User: The target is the DUF1659 domain-containing protein from Bacillaceae, and the binder is a nanobody. Both chains are numbered sequentially from their first residue.

Target sequence: MNRESLINKNLIVAIEEGLDEKGKPIVKRYTYSNIKDDATPADLSLAANAIADLYNGLPYQFRTVNTNILV

Starting nanobody: QVQLQESGGGLVQPGGSLRLSCAASGRIINIIRMSWFRQAPGKEREFVAVAYVPNGRKFYADSVQGRFTVSRDDAKNTVYLQMNSLKPEDTAVYYCAITERIGYFERKEYWGQGTQVTVSS

The two are predicted to dock like this:
């Protein structure tokens, strides 16, 4: 049977925390590991926004990084 | 078409203060930040200060931290730069910029024409 099996899910909250000398956004990325497999996109977005409110910058991007093994 | 106009520049003695204003004419729907930059003669334009519109957070270049304050008038799409304890090194043309989100990954920047600040005895 050819399948993917999820072995890790990370939530990444990217925050824009000002501009560098040239005016390019300074983006800091915060990784939250061990996200449960069945977290919905709606739940993840809600959590990411809540986390972003703890930082001094503006939310830049939220994403998940999934690592799978082929079985 | 959006136009930005800076005002409030001038000649001031070291240790003095100036307040710059930047007013936007035209409609900008999704402003994410309003920024100040400066360019001294013979140098590249450099970042000074930024105010984020959605959450009100502010960031400053190290060279102006503690001396300059950026602020906004939400009702008027106007950004200000209060400059205290001015030094000769602050002499530059000061530009405002407004950044609009126009897509998921797309930004559009609007720039003013600049206002001269001169700090000299």
């Amino acid at each position: 049977m050819n399948r993917e099996s999820l072995i890790n899910k990370n939530l990444i909250v990217a925050i824009e925390e000002g501009l560098d000398e040239k005016g390019k956004p300074i983006v800091k990325r915060y990784t939250y590991s061990n996200i449960k497999d069945d977290a919905t996109p709606a739940d993840l977005s809600l959590a990411a926004n809540a986390i972003a409110d703890l930082y001094n910058g503006l939310p830049y991007q939220f994403r998940t990084v999934n690592t799978n093994i082929l079985v | 078409q959006v136009q930005l106009q800076e005002s409030g520049g001038g000649l001031v003695q070291p240790g003095g203060s100036l307040r710059l204003s930047c007013a936007a004419s035209g409609r900008i729907i999704n402003i994410i930040r309003m920024s100040w930059f400066r360019q001294a003669p013979g140098k590249e334009r450099e970042f000074v200060a930024v105010a984020y519109v959605p959450n009100g957070r502010k960031f400053y270049a190290d060279s102006v931290q503690g001396r300059f304050t950026v602020s906004r008038d939400d009702a008027k799409n106007t950004v200000y730069l209060q400059m205290n304890s001015l030094k000769p090194e602050d002499t530059a043309v000061y530009y405002c910029a407004i950044t609009e989100r126009i897509g998921y990954f797309e930004r559009k920047e609007y720039w003013g024409q600049g206002t001269q600040v001169t700090v000299s005895s």

Every structure and verdict on binding discussed here comes from computational prediction; none has been measured in a laboratory.

User: I wonder if you could help me understand the effect of R33P, Y52E, N55Q and F59M, made together, on how well the nanobody recognises the target.

Expert: R33 in CDR1 forms a salt bridge with target E16 and rests against L19. The other three sit in CDR2: Y52 hydrogen-bonds to E16 and the backbone of G18, N55 bonds to the backbone of G57, and F59 covers E17, G18, N56 and G57. Predicted recognition suffers badly, and the mutant has no reliable placement on the target. A likely contributor is charge: R33P removes the positive partner of E16, while Y52E brings in a negative one. The four replacements can't be separated.

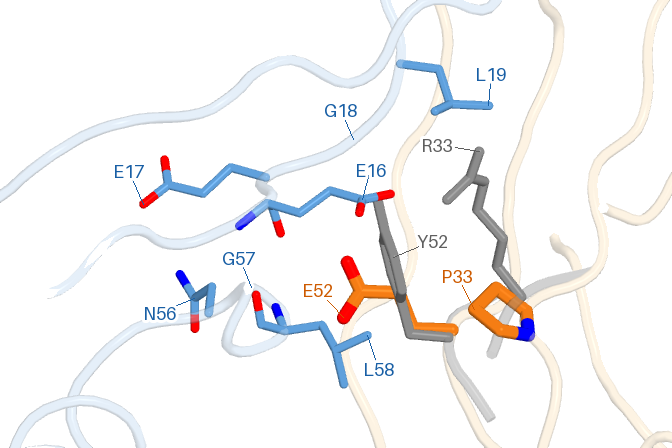
Y52E and R33P laid onto the earlier design's pose, near target E16, L19 and L58, with the old side chains gray, the new ones orange and the target's residues blue. Here and below, any dashes link polar atoms that lie close in one sampled model; the description keeps to bonds found in a majority of the models.

User: Can you tell me whether F105→I improves or worsens binding to the target?

Expert: F105 is in CDR3, where it lies against target Q61. The replacement is predicted to improve binding. I105 touches both Y60 and Q61, and neighbouring Y104 gains a hydrogen bond to the backbone of F62. Perhaps a smaller, aliphatic side chain simply fits better beside Y60. This mutant becomes the incumbent, so I105 is carried forward.

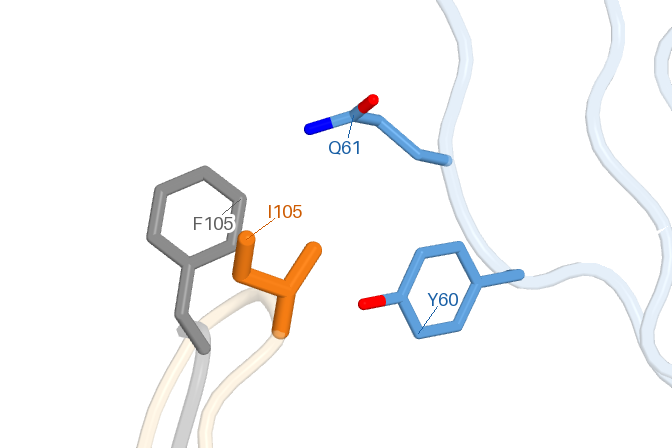
F105I beside target Y60 and Q61.

User: Would the I105→M variant hurt the nanobody's grip on the target?

Expert: I105 now touches Y60 and Q61. No, the predicted binding holds steady. M105 keeps both contacts, though Y104 loses its hydrogen bond to the F62 backbone. Both side chains are flexible enough and greasy enough to cover this spot, which may be why little changes. The incumbent stays.

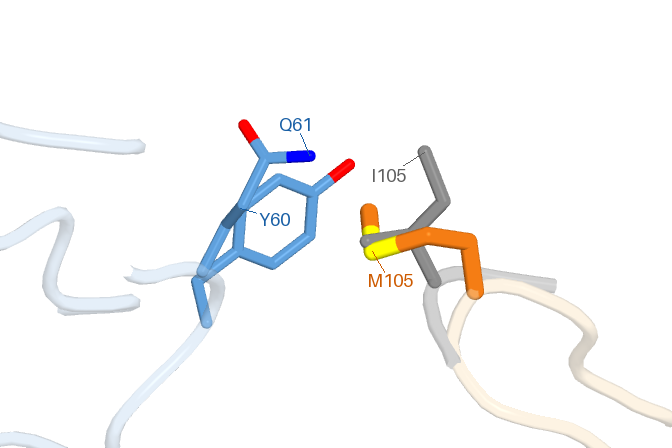
I105M beside target Y60 and Q61.

User: What happens to binding if we go with R33N, R57D, F59D and Y104G together?

Expert: R33 pairs with E16, R57 in CDR2 lies against N56, F59 covers E17, G18 and N56, and Y104 in CDR3 touches Q61 and bonds to the F62 backbone. Binding is predicted to get much weaker, with no dependable pose to examine. The mutant gives up the charge opposite E16 and two aromatic rings, and D59 would put a negative charge where F59 met E17. Those losses plausibly add up, but their shares are unknown.

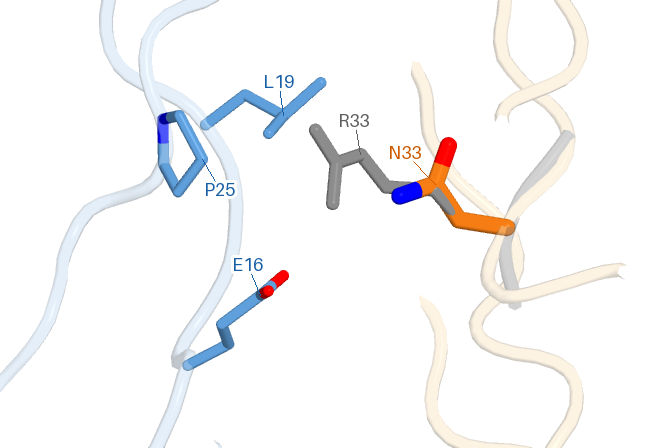
R33N laid onto the earlier design's pose, near target E16, L19 and P25.

User: I wonder if you could help me understand the effect of S35M, P54A, N55V and Y104I as a set.

Expert: S35 in CDR1 only grazes L19. In CDR2, P54 rests on L58 and N55 bonds to the G57 backbone; in CDR3, Y104 touches Q61 and bonds to the F62 backbone. Recognition is predicted to suffer severely, again without a credible pose. V55 and I104 have no side-chain group for hydrogen bonding, so two polar links would be lost. That may matter, but the set doesn't show which change does the damage.

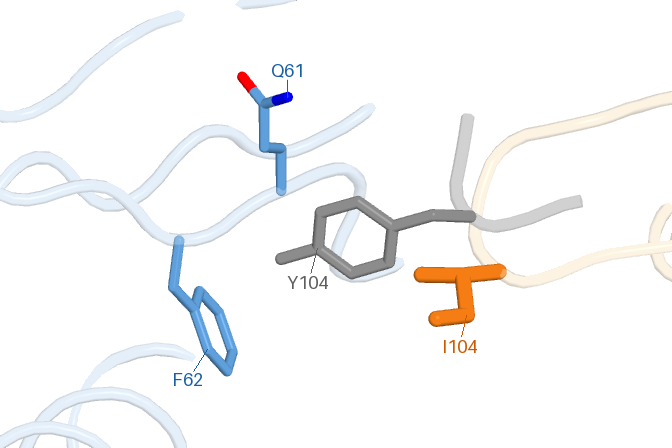
Y104I laid onto the earlier design's pose, near target Q61 and F62.

User: Can you tell me whether R33T, F59L, I105Y and R107A improve or worsen binding?

Expert: R33 holds E16, F59 covers E17, G18 and N56, I105 meets Y60 and Q61, and R107 in CDR3 has only slight contact with Y60. Together they are predicted to worsen it greatly. The nanobody shifts on the target: T33 merely brushes L19, L59 loses G18, Y105 keeps only Y60, and A107 has no lasting contact. Framework residue F47 also loses its contacts with E21. Loss of the R33 charge is one plausible cause among several.

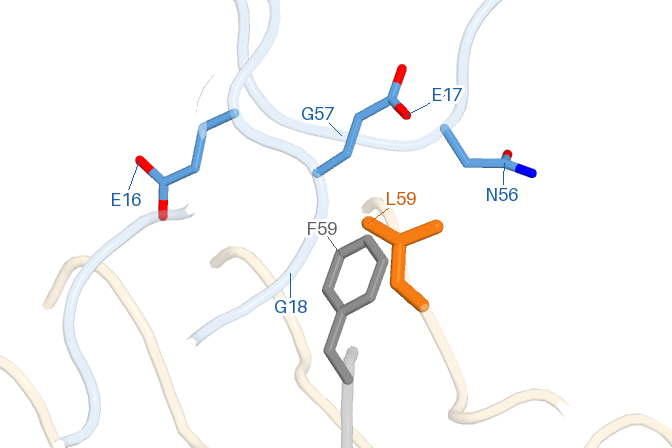
F59L near target E17, G18, N56 and G57.

User: Would I105→L on its own hurt the grip?

Expert: I105 touches Y60 and Q61 in the incumbent. No, binding is predicted to stay about the same. L105 keeps Y60 but not Q61, and Y104 loses its bond to the F62 backbone. Leucine and isoleucine are similar in size and greasiness, which probably explains the small effect. The incumbent keeps I105.

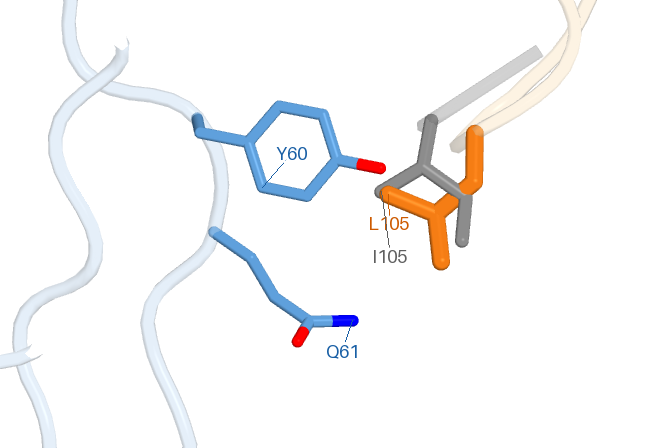
I105L beside target Y60 and Q61.

User: What happens to binding if we go with I105→Y alone?

Expert: The starting point is the same I105, against Y60 and Q61. Binding is predicted to get weaker. Y105 still meets both residues and bonds to the F62 backbone, but Y104 loses that same bond and its contact with Q61. The new tyrosine seems to take over its neighbour's role rather than add to it.

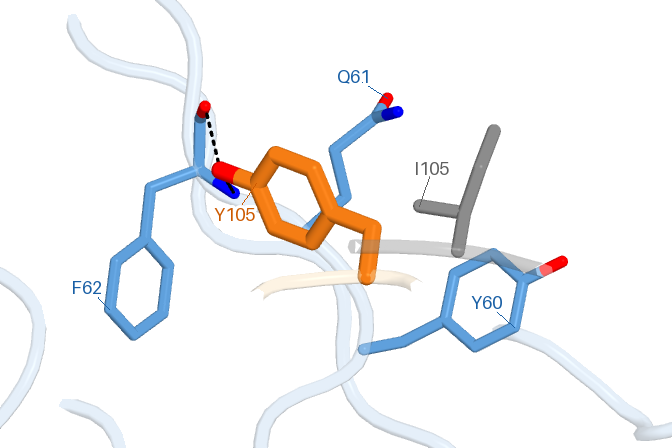
I105Y near target Y60, Q61 and F62.

User: I wonder if you could help me understand the effect of R57→H on recognition.

Expert: R57, in CDR2, lies against target N56. Predicted recognition improves. H57 keeps that contact and adds a hydrogen bond to the backbone of the target's G57. Histidine's ring can both cover a neighbour and hydrogen-bond, a likely reason for the gain. The incumbent now carries I105 and H57.

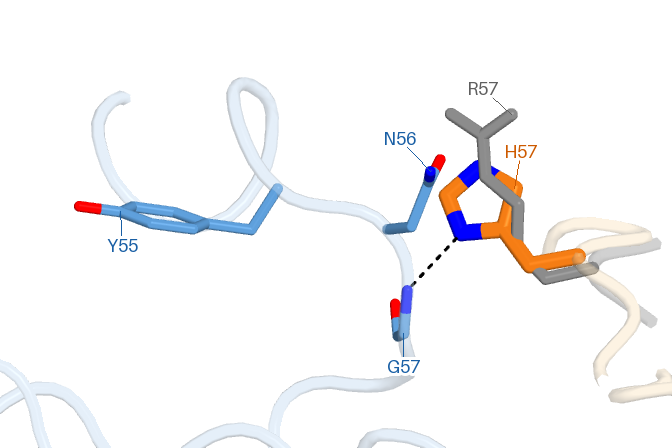
R57H near target Y55, N56 and G57.

User: Can you tell me whether Y52→F improves or worsens binding?

Expert: Y52 bonds to the E16 side chain and the G18 backbone while resting against E16, G18 and L58. The replacement is predicted to worsen binding. F52 keeps all three surface contacts but neither hydrogen bond. Phenylalanine is tyrosine without the hydroxyl, so that group appears to be worth keeping.

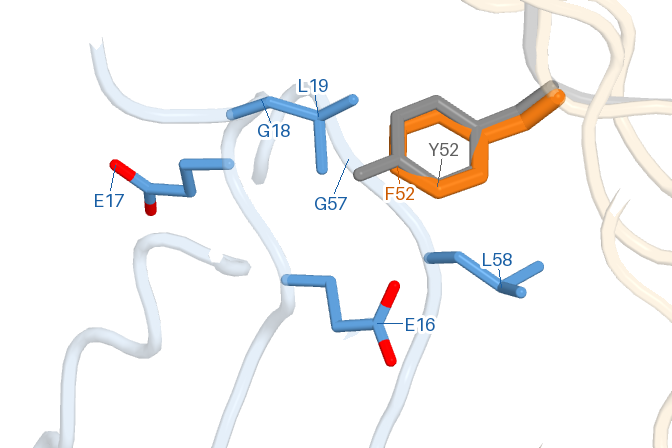
Y52F near target E16, G18 and L58.

User: Would I105→M hurt the grip now that H57 is in place?

Expert: In this incumbent, I105 touches only Y60. No, binding is again predicted to be roughly unchanged. M105 keeps Y60, while Y104 loses Q61. As before, one greasy, flexible side chain seems to stand in for another.

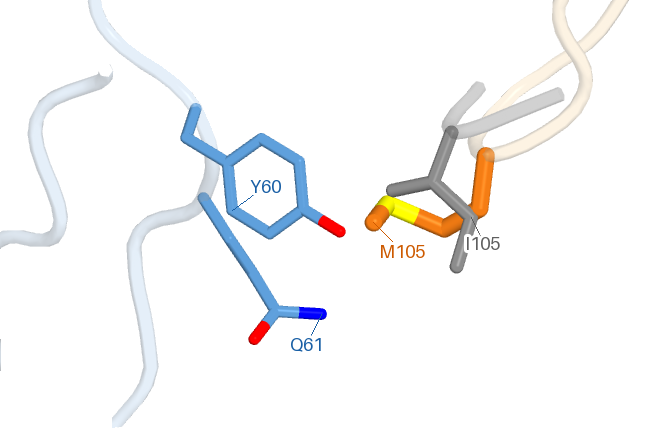
I105M, in the design carrying H57, beside target Y60 and Q61.

User: What happens to binding if we go with R33E, Y52N, P54Q and I105V together?

Expert: R33 pairs with E16, Y52 bonds to E16 and G18, P54 rests on L58, and I105 touches Y60. Binding is predicted to get far weaker, and the pose moves. E33 sits near E16 with the same negative charge, N52 keeps only L58, and neither Q54 nor V105 has a stable contact. Repulsion at E16 is a reasonable suspect, though the other losses may contribute.

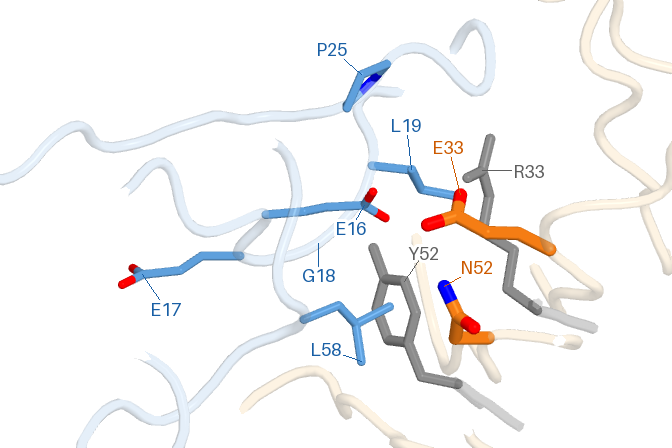
Y52N and R33E near target E16, G18, L19 and L58.

User: I wonder if you could help me understand the effect of R33M, Y52F, P54M and F59L together.

Expert: These residues cover E16 and L19 (R33), E16, G18 and L58 (Y52), L58 (P54), and E17, G18, N56 and G57 (F59). Recognition is predicted to suffer heavily, with no pose worth trusting. M33 is greasy but uncharged, so it can't replace the salt bridge, and F52 lacks the hydroxyl. Y52F alone was predicted to weaken binding less drastically, so it probably isn't the whole story.

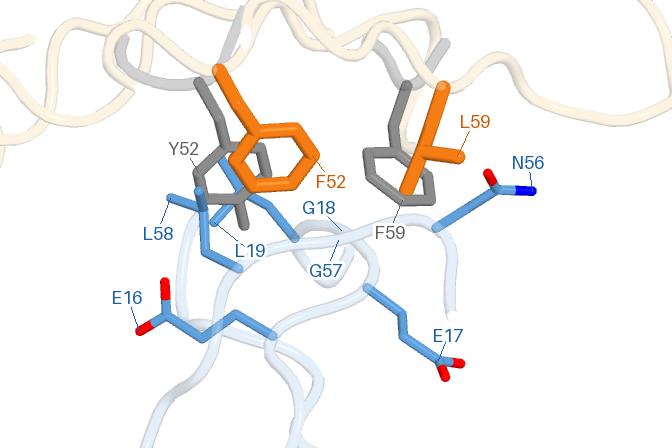
Y52F and F59L near target E16, G18, N56 and L58.

User: Can you tell me whether V50L, I102T, I105L and E109D improve or worsen binding?

Expert: V50 in CDR2 rests on L19 and I105 on Y60; I102 and E109, both in CDR3, touch nothing on the target. Together they are predicted to improve it. L50 reaches G18 as well as L19, and L105 meets Y60 and Q61. Y52 adds a bond to the E16 backbone and contact with G57, but no longer rests on G18. Greater greasy coverage may help, yet no single replacement can claim the gain. All four join H57 in the new incumbent.

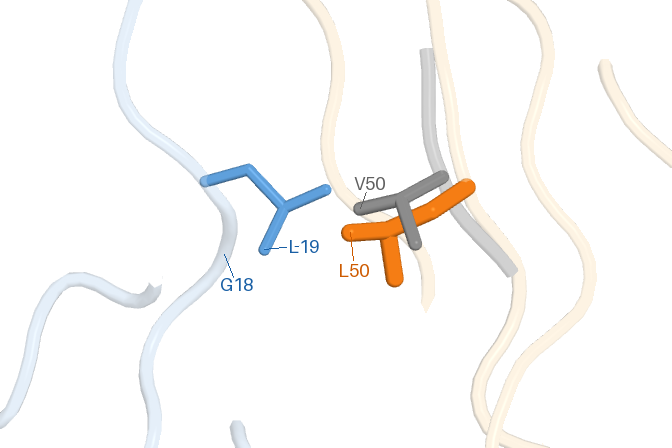
V50L beside target G18 and L19.

User: Would L50V, Y52W, V53A and H57R, as a set, hurt the grip?

Expert: L50 covers G18 and L19, Y52 bonds to E16 and the G18 backbone, and H57 touches N56 and bonds to the G57 backbone. V53, also in CDR2, has no target contact. Yes, binding is predicted to weaken drastically, with no convincing pose. V50 and R57 both featured in earlier designs with usable poses, so Y52W, which swaps the hydroxyl for a larger ring system, draws suspicion. The set doesn't prove it.

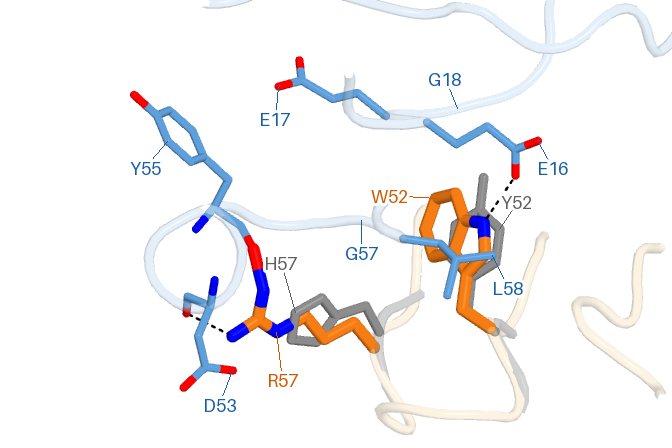
Y52W and H57R near target E16, G18, G57 and L58.

User: What happens to binding if we go with L50→N?

Expert: L50 rests on G18 and L19. Binding is predicted to get weaker. N50 makes only marginal contact with either residue, although Y52 regains G18. A polar side chain is probably a poor match for greasy L19.

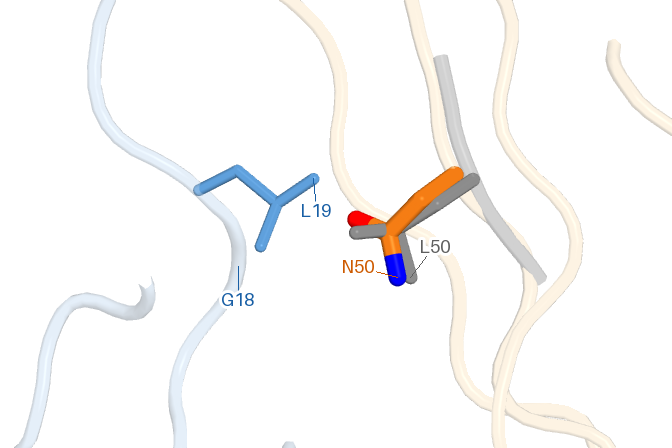
L50N beside target G18 and L19.

User: I wonder if you could help me understand the effect of F59→N on recognition.

Expert: F59 spreads over E17, G18, N56 and G57. Predicted recognition suffers. N59 touches only G18, and H57 trades its bond to the G57 backbone for one to Y55's. The smaller, polar side chain likely can't replace the coverage of the aromatic ring.

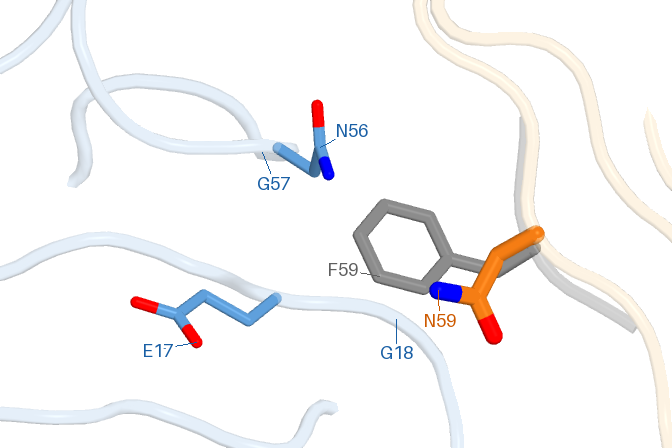
F59N near target E17, G18, N56 and G57.

User: Which design is best overall, then?

Expert: The incumbent with V50L, R57H, I102T, F105L and E109D relative to the start. It is predicted to bind far better than the starting nanobody.

Best design: QVQLQESGGGLVQPGGSLRLSCAASGRIINIIRMSWFRQAPGKEREFVALAYVPNGHKFYADSVQGRFTVSRDDAKNTVYLQMNSLKPEDTAVYYCAITERTGYLERKDYWGQGTQVTVSS

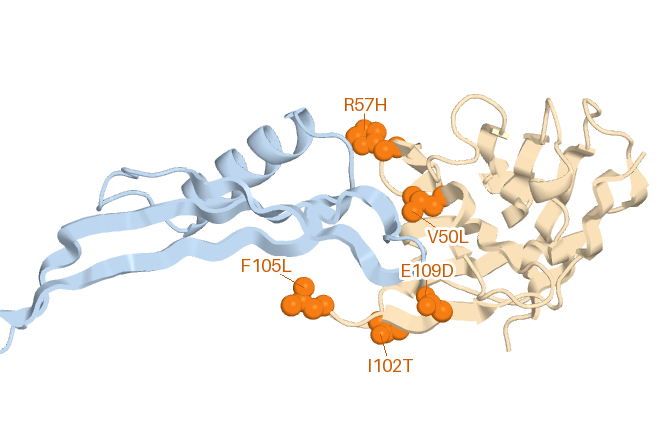
The whole final complex, with the target pale blue, the nanobody pale orange and the side chains that differ from the start shown as orange spheres.

User: So what does this target want from a binder?

Expert: The predictions favor a positive charge facing E16, as R33 provides. Every set that removed it did far worse, though it was never changed alone. Position 52 favors tyrosine: losing just its hydroxyl is predicted to cost binding. Position 59 favors a broad aromatic side chain over E17, G18, N56 and G57; asparagine there falls short, and leucine appeared only in failing sets.

Position 50 favors a greasy side chain against L19, with asparagine a poor choice; leucine's edge over valine remains untested in isolation. Position 57 favors histidine over arginine, for its added bond to the G57 backbone. At 105, beside Y60 and Q61, isoleucine, leucine and methionine look interchangeable, while phenylalanine and tyrosine look worse.

P54 against L58, N55 at the G57 backbone and Y104 near Q61 seem worth keeping, but they were changed only in groups. Above all, avoid negative charge near E16 and E17, and avoid giving up several of these contacts at once.